Designing a minibinder against phosphoesterase HXTX

The target was bacterial phosphoesterase HXTX, with this sequence: MPGANGIFVLSEIGGPLGERIRDVQRRFDPKLARETPPHVTLVGSSGVGPIVPSTPVERIRDALKPIADTTPALELPFERPHRFMQTNIVVLPLDPHGPLRRLHDRIARSGLPFARAKFTFTPHATLSFYPTLSRDAFRELLGMRFDEPVRLDRMTVYHTRDPQPAVKLLELPFEGA

The starting binder had this sequence: SEEERFQRLLERVDRIAREELGASPTQLEDLEDFLEGYVEDGYDIDDPEQAAAAFEMFIAMRW

In silico complex, binder last:
Amino acid sequence: MPGANGIFVLSEIGGPLGERIRDVQRRFDPKLARETPPHVTLVGSSGVGPIVPSTPVERIRDALKPIADTTPALELPFERPHRFMQTNIVVLPLDPHGPLRRLHDRIARSGLPFARAKFTFTPHATLSFYPTLSRDAFRELLGMRFDEPVRLDRMTVYHTRDPQPAVKLLELPFEGA
Amino acid sequence: SEEERFQRLLERVDRIAREELGASPTQLEDLEDFLEGYVEDGYDIDDPEQAAAAFEMFIAMRW
């Protein structure tokens, strides 16, 4: 199962937009709001799987730092809120064929060991992961508008090991031109 | 009964998730609530393999 024990590469969403997303999470999925900051997953959930958990942190740093150093901060539009089929997950989708695809692919080709890919790369920020939302809650979430672009300006590397809380291993600012 | 069919689905999906997919106890805490929503949305209560695949996607998209 994805996420039981793996190393994920995220980009956290800060500022007023991040706070707005967290406020939505607090209302519809308070457990989500408490467990992680608002973020976009670059590697680990869709596309290539998580980095193998036995991978030394210094190997991860050596592979990812050159990528972060040559990646400019990204400003990207969200698509309208969307529900993943067969689930109650409501997300803000991002373009799977643009800068995030290119960044994902650079990380995937870094030489790090990844778990097998199981799902097509589908970058997003999650509004609610709650398993049983009411019809009114879905309608409200799906009607929300997030018109300002998201700024993604760093990689944050987390080791997840259920049932333990995720542990931040690295933070790598994007410093490309 | 419909409750009995649901309990059979839950039992079979729990077994698939645990034995075939390697789900952790923490991941399984959401399983019953997930399946309640899944069945309420009209998906097949008699197809545990399809439900288990949907649950795997649900867990994978957590991060």

Every structure and outcome described here came from a computational prediction, and none was measured in an experiment.

We begin with two binder substitutions, S24->T in a loop and Q50->E in helix 3. With these, the binder was predicted to bind more avidly than the starting design. T24 kept serine's hydrogen bond to the target's D162 and added packing against that residue and A4, plausibly through its extra methyl group. Where Q50 had only grazed the target's Q86, E50 formed a hydrogen bond. Either change could have supplied the gain, and both went forward in the current lead.

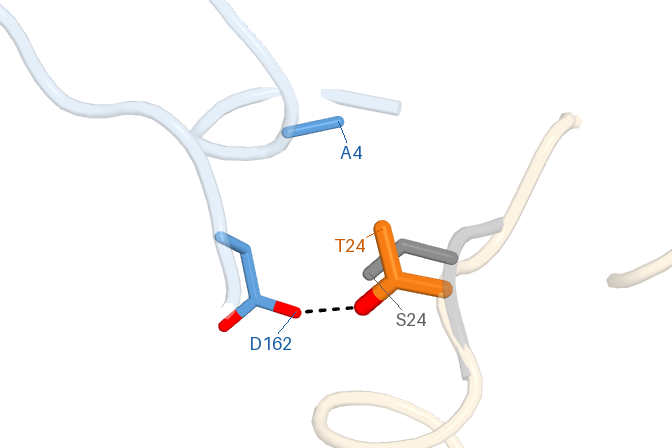
S24->T is shown beside target residues A4 and D162, with the old side chain in gray, the new one in orange and the target's residues in blue. Dashes in these pictures mark polar contacts in a single prediction; the discussion ignores those that don't recur across predictions.

The next candidate carried M57->F in helix 3, and it was modelled as a far better binder than the current lead. Methionine had rested against the target's F119, whereas phenylalanine reached F84 and T87 as well. The binder's E56 also settled against that same F119. A broad, rigid ring probably filled the space by these two target phenylalanines better than a flexible chain did. This candidate became the current lead.

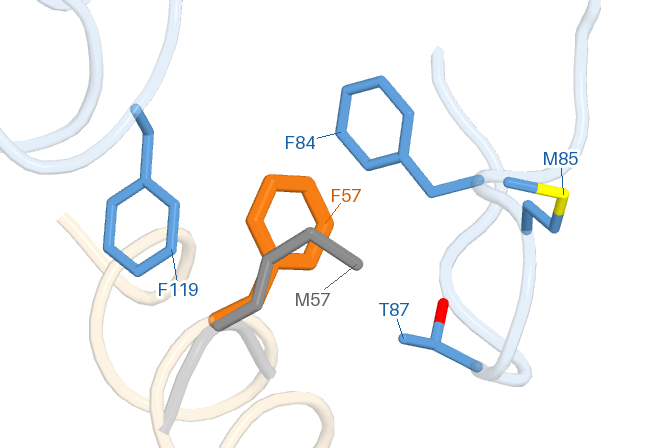
M57->F is shown with target residues F84, M85, T87 and F119.

Taken alone, E56->R in helix 3 was predicted to leave binding about as tight as in the current lead. Glutamate had formed a salt bridge with the target's K118. Arginine put a positive charge near that lysine, though it still lay against the target's F119. Elsewhere, the binder's R62 gained a salt bridge to the target's E35, which may have offset the loss. The substitution was not kept.

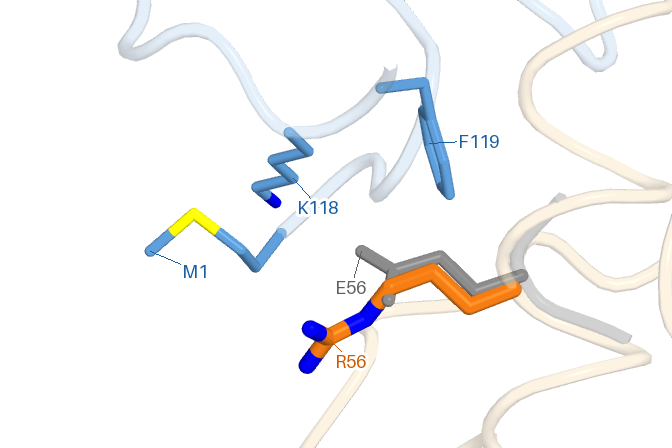
E56->R appears beside the target's M1, K118 and F119.

Applied together to the current lead, F34->M in helix 2 and A60->L in helix 3 disfavored predicted binding. F34 had leaned on the target's T87, while methionine only brushed Q86 and P131. A60 had touched the target's P2 and F119, and leucine spread across A4, F8, S45, P50 and F119. So wider contact did not guarantee a better design. The missing ring or crowding by leucine could have been responsible, and the pair was set aside.

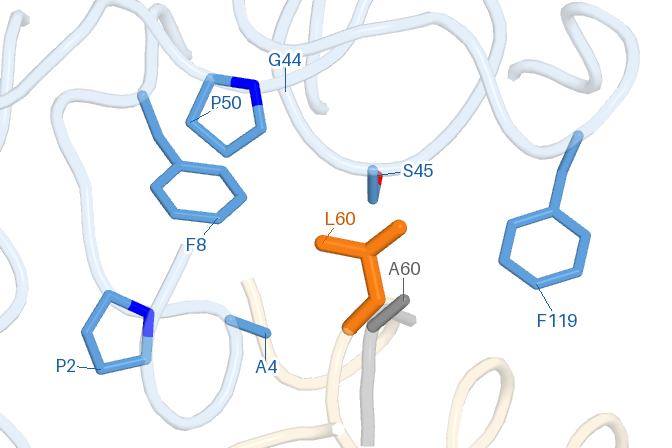
A60->L is drawn among target residues P2, A4, F8, G44, S45, P50 and F119.

Relative to the current lead, F58->Y with R62->V, both in helix 3, made the computed interaction neither clearly stronger nor weaker. F58 had nestled against the target's T87, I89 and F129. Tyrosine kept the I89 contact and hydrogen-bonded to the backbone of F129. Valine gave up most of arginine's contact with the target's F129, but also removed a positive charge near its K31. Gains and losses may have cancelled, and the lead stayed as it was.

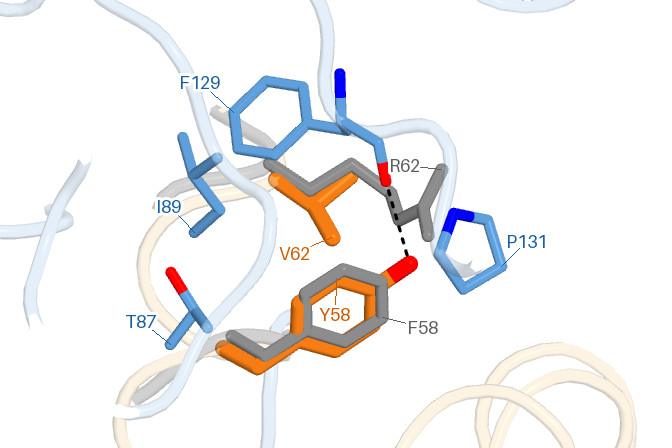
F58->Y and R62->V are shown with the target's T87, I89, F129 and P131.

With A54->L in helix 3, the binder was expected to bind less avidly than the current lead. Alanine had fitted against the target's Q86, yet the larger leucine scarcely met it. The binder's Y38 and E50 also lost their contacts with that glutamine, although its Y43 gained a hydrogen bond there. The extra bulk seemed to disturb how these residues gathered around one target side chain, and alanine stayed.

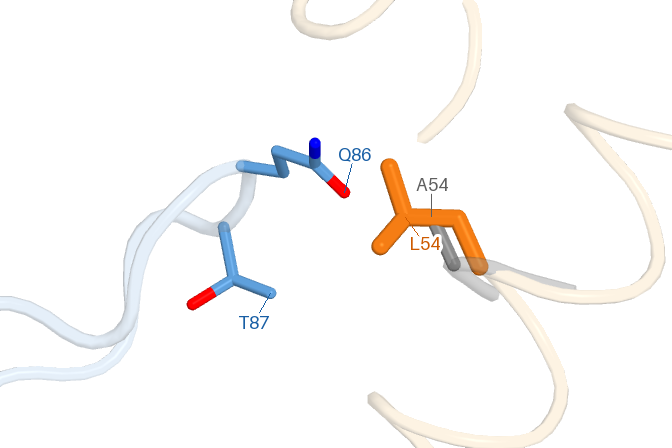
A54->L appears next to target residues Q86 and T87.

The candidate combining M61->D in helix 3 with W63->E at the binder's tail was predicted to be a far worse binder than the current lead. M61 had sat among the target's S45, S46, F84, I89 and F119. W63 had lain against the target's F8, L10, T36, Y158, T160 and A166. The variant could not be placed reliably, so its contacts were unknown. Two negative charges were probably poor replacements for large hydrophobic groups in these surroundings, but their effects could not be separated. Neither was kept.

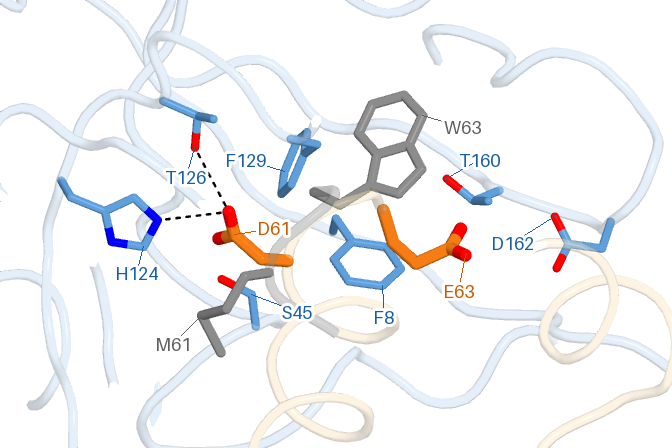
M61->D and W63->E are drawn with target residues F8, S45, H124, T126, F129, T160 and D162.

On its own, L21->I in helix 1 gave a candidate modelled to bind about as tightly as the current lead. Leucine had touched the target's M1 and shared a backbone hydrogen bond with it, whereas isoleucine met P2. The binder's Q27 and F55 also let go of the target's M1. This suggested that the exact arrangement around the target's N terminus mattered little. The lead retained leucine.

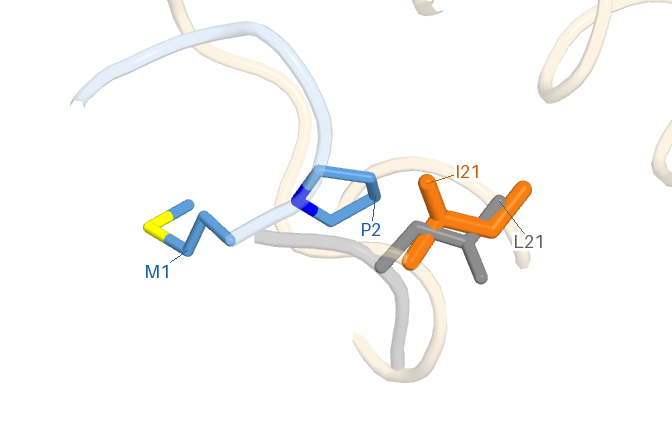
L21->I is shown beside the target's M1 and P2.

Introduced into the current lead, F34->D in helix 2 and Y43->S in the following loop strongly disfavored binding in the prediction. F34 had rested on the target's T87, and Y43 on the neighboring Q86. With both rings replaced by short polar groups, no dependable binding arrangement emerged. Losing aromatic cover over this target loop was a plausible cause, though neither substitution could be blamed individually. Both were dropped.

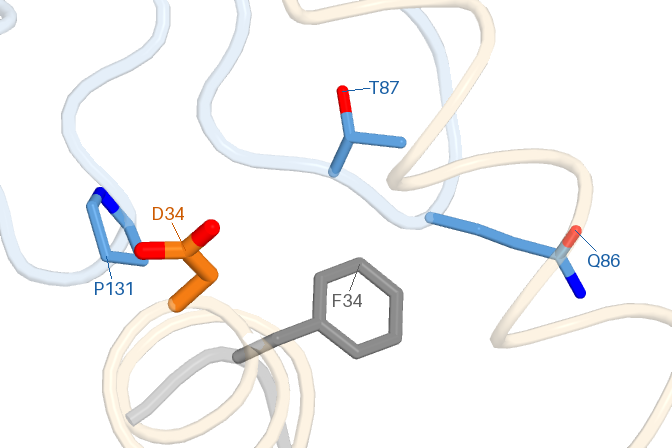
F34->D is shown near target residues Q86, T87 and P131, with the variant laid onto the earlier design's pose.

Compared with the current lead, A23->I, in the loop after helix 1, made the predicted interaction weaker. Alanine had only skimmed the target's M1, and isoleucine found no lasting contact. Next door, the binder's T24 lost its hydrogen bond to the target's D162 and its packing against A4. A bulky, branched residue may have shifted the loop and so displaced its neighbor. The lead kept alanine.

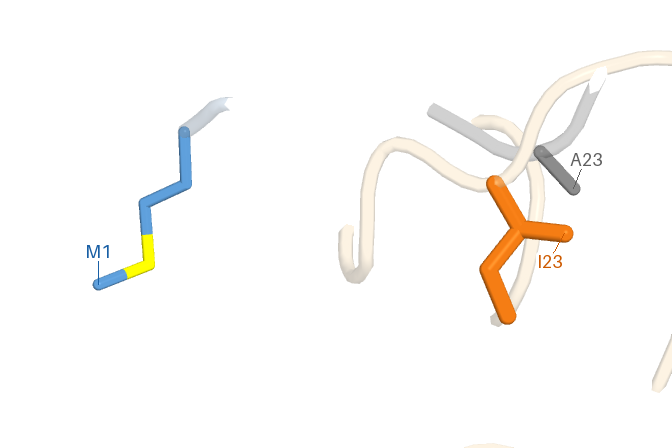
A23->I appears with the target's M1.

With F34->S in helix 2 and M61->L in helix 3, the binder was predicted to bind far less avidly than the current lead. F34 had covered the target's T87, and M61 had reached in among its S45, S46, F84, I89 and F119. The new complex was too uncertain to read contacts from. Serine may have been too small, or branched leucine the wrong shape for methionine's site, or both. The pair was discarded.

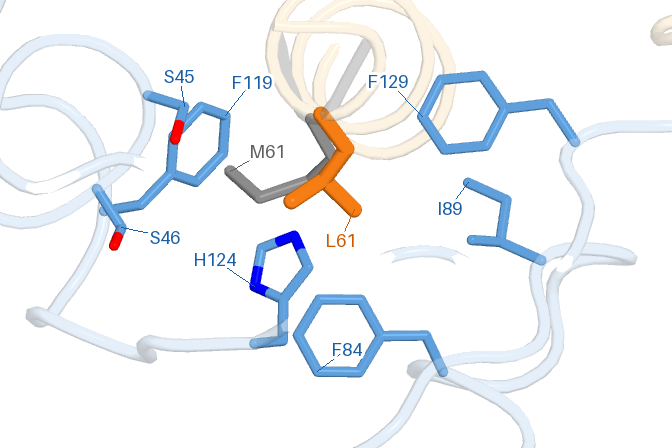
M61->L is drawn among target residues S45, S46, F84, I89, F119, H124 and F129.

The candidate with G37->A in helix 2 was computed to be a better binder than the current lead. Glycine had made no consistent contact, and alanine only lightly touched the target's N88, P131 and T132. Farther away, the binder's R62 gained a salt bridge to the target's E35, and its W63 a backbone hydrogen bond to the target's H39, while some contacts with the target's M1 disappeared. Alanine generally favors a helix more than glycine does, so a steadier helix 2 may have contributed. This candidate became the current lead.

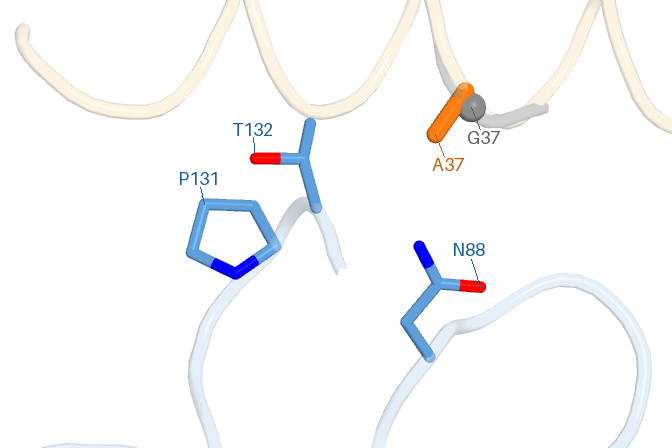
G37->A is shown facing the target's N88, P131 and T132.

Taken as a pair, D33->T in helix 2 and F58->I in helix 3 were expected to leave binding about as tight as in the current lead. Threonine lost aspartate's contacts with the target's P131 and T132. Isoleucine still met the target's T87, I89 and F129, but no longer P131, and the binder's F34 slipped off the target's T87. A smaller hydrophobic side chain thus seemed adequate at position 58, at least in this pairing. The lead was unchanged.

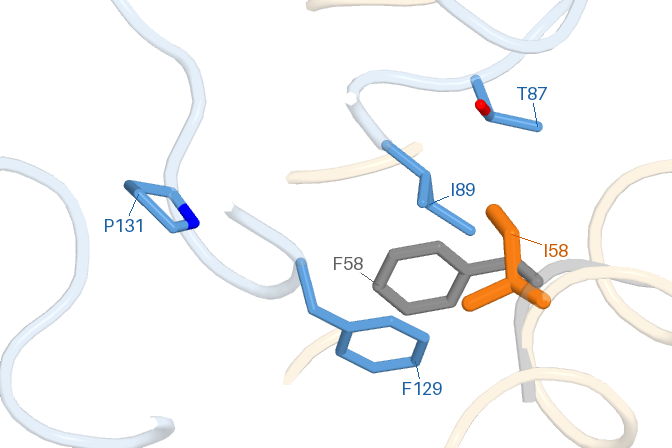
F58->I appears with target residues T87, I89, F129 and P131.

Applied to the current lead, E56->W in helix 3 heavily disfavored modelled binding. Tryptophan kept glutamate's contact with the target's F119 and reached G3, but gave up the salt bridge to K118. The binder's F58 also came away from the target's T87. Recall that arginine had broken the same bridge in an earlier lead at no evident cost. The bulk and rigidity of tryptophan were therefore a likelier explanation than the lost charge alone. Glutamate stayed.

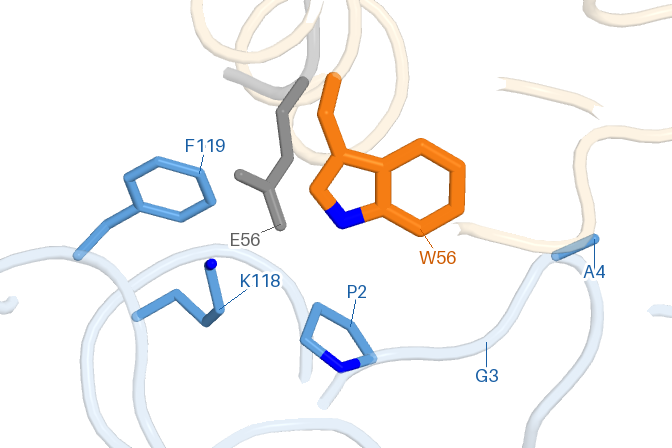
E56->W is drawn with the target's P2, G3, A4, K118 and F119.

Relative to the current lead, F34->L in helix 2 made the computed interaction weaker. Leucine lost the ring's contact with the target's T87 and only grazed P131, and the binder's F57 parted from that threonine too. Here position 34 was changed in isolation, and hydrophobic character alone appeared insufficient. Because the ring's own T87 contact had been lost harmlessly in an earlier candidate, its value may have included supporting nearby binder side chains. Phenylalanine was retained.

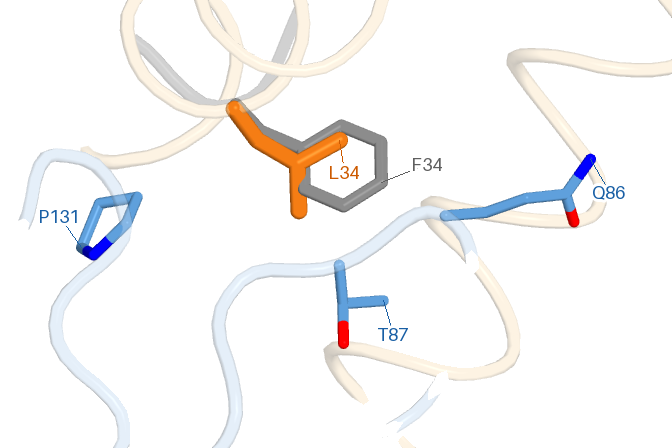
F34->L is shown beside target residues Q86, T87 and P131.

With F57->G and F58->I, adjacent in helix 3, the binder was expected to bind much less avidly than the current lead. Between them, the two rings had covered the target's F84, T87, I89, F119, F129 and P131, and without them no trustworthy placement was found. Isoleucine at 58 had been tolerated in another pairing, so suspicion fell mainly on glycine, which both removes a side chain and tends to loosen a helix. It was not tested alone, however. Neither substitution was kept.

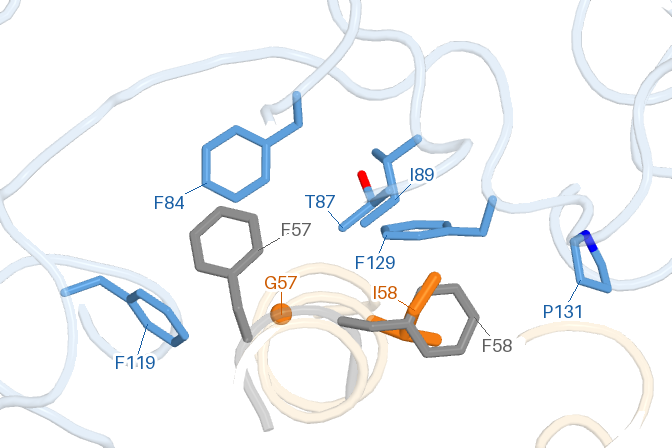
F57->G and F58->I appear with the target's F84, T87, I89, F119, F129 and P131.

The candidate carrying A54->E in helix 3 was a worse predicted binder than the current lead. Glutamate lay against the target's Q86, as alanine had, so that contact did not explain the result. Elsewhere, the binder's D30, D33 and F58 lost contact with the target's P131, T132 and T87, respectively, while contacts with the target's M1 returned. Together with the leucine result, this suggested that a larger side chain at 54 altered how the binder sat. Alanine stayed.

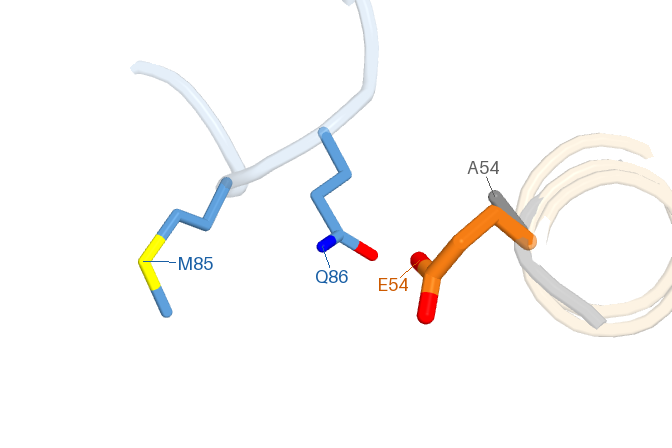
A54->E is shown next to target residues M85 and Q86.

The best design overall therefore carried S24->T, G37->A, Q50->E and M57->F, and it was predicted to bind far better than the starting design, with a confidently modelled interface.

Its sequence was: SEEERFQRLLERVDRIAREELGATPTQLEDLEDFLEAYVEDGYDIDDPEEAAAAFEFFIAMRW

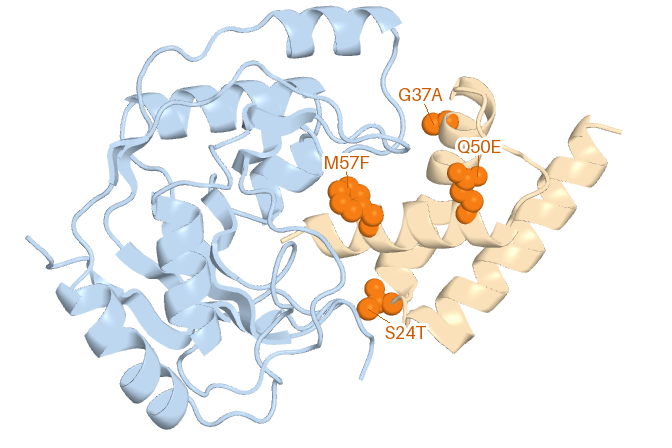
The whole final complex is shown with the target in pale blue, the binder in pale orange and the side chains that differ from the start as orange spheres.

So what did this target want from a binder? The predictions favored a hydrophobic face on helix 3, with the clearest gain from phenylalanine at 57 against the target's F84, T87 and F119. They also favored phenylalanine at 34, and keeping the binder's Y43, M61 and W63, although those three were only changed in pairs. Position 58 seemed more forgiving, accepting tyrosine or isoleucine in some combinations. Alanine was preferred to glycine at 37, and to the larger residues tried at 23 and 54. Around the edge, the binder's T24 and E50 were favored together, hydrogen-bonding to the target's D162 and Q86, while its E56 and R62 made salt bridges that appeared less essential.

The predictions argued against putting tryptophan at 56, adding bulk at 23 or 54, and trading the large hydrophobic side chains for glycine or small polar or acidic residues. They favored large nonpolar groups where the target offered room, with small residues nearby that let the helices sit close.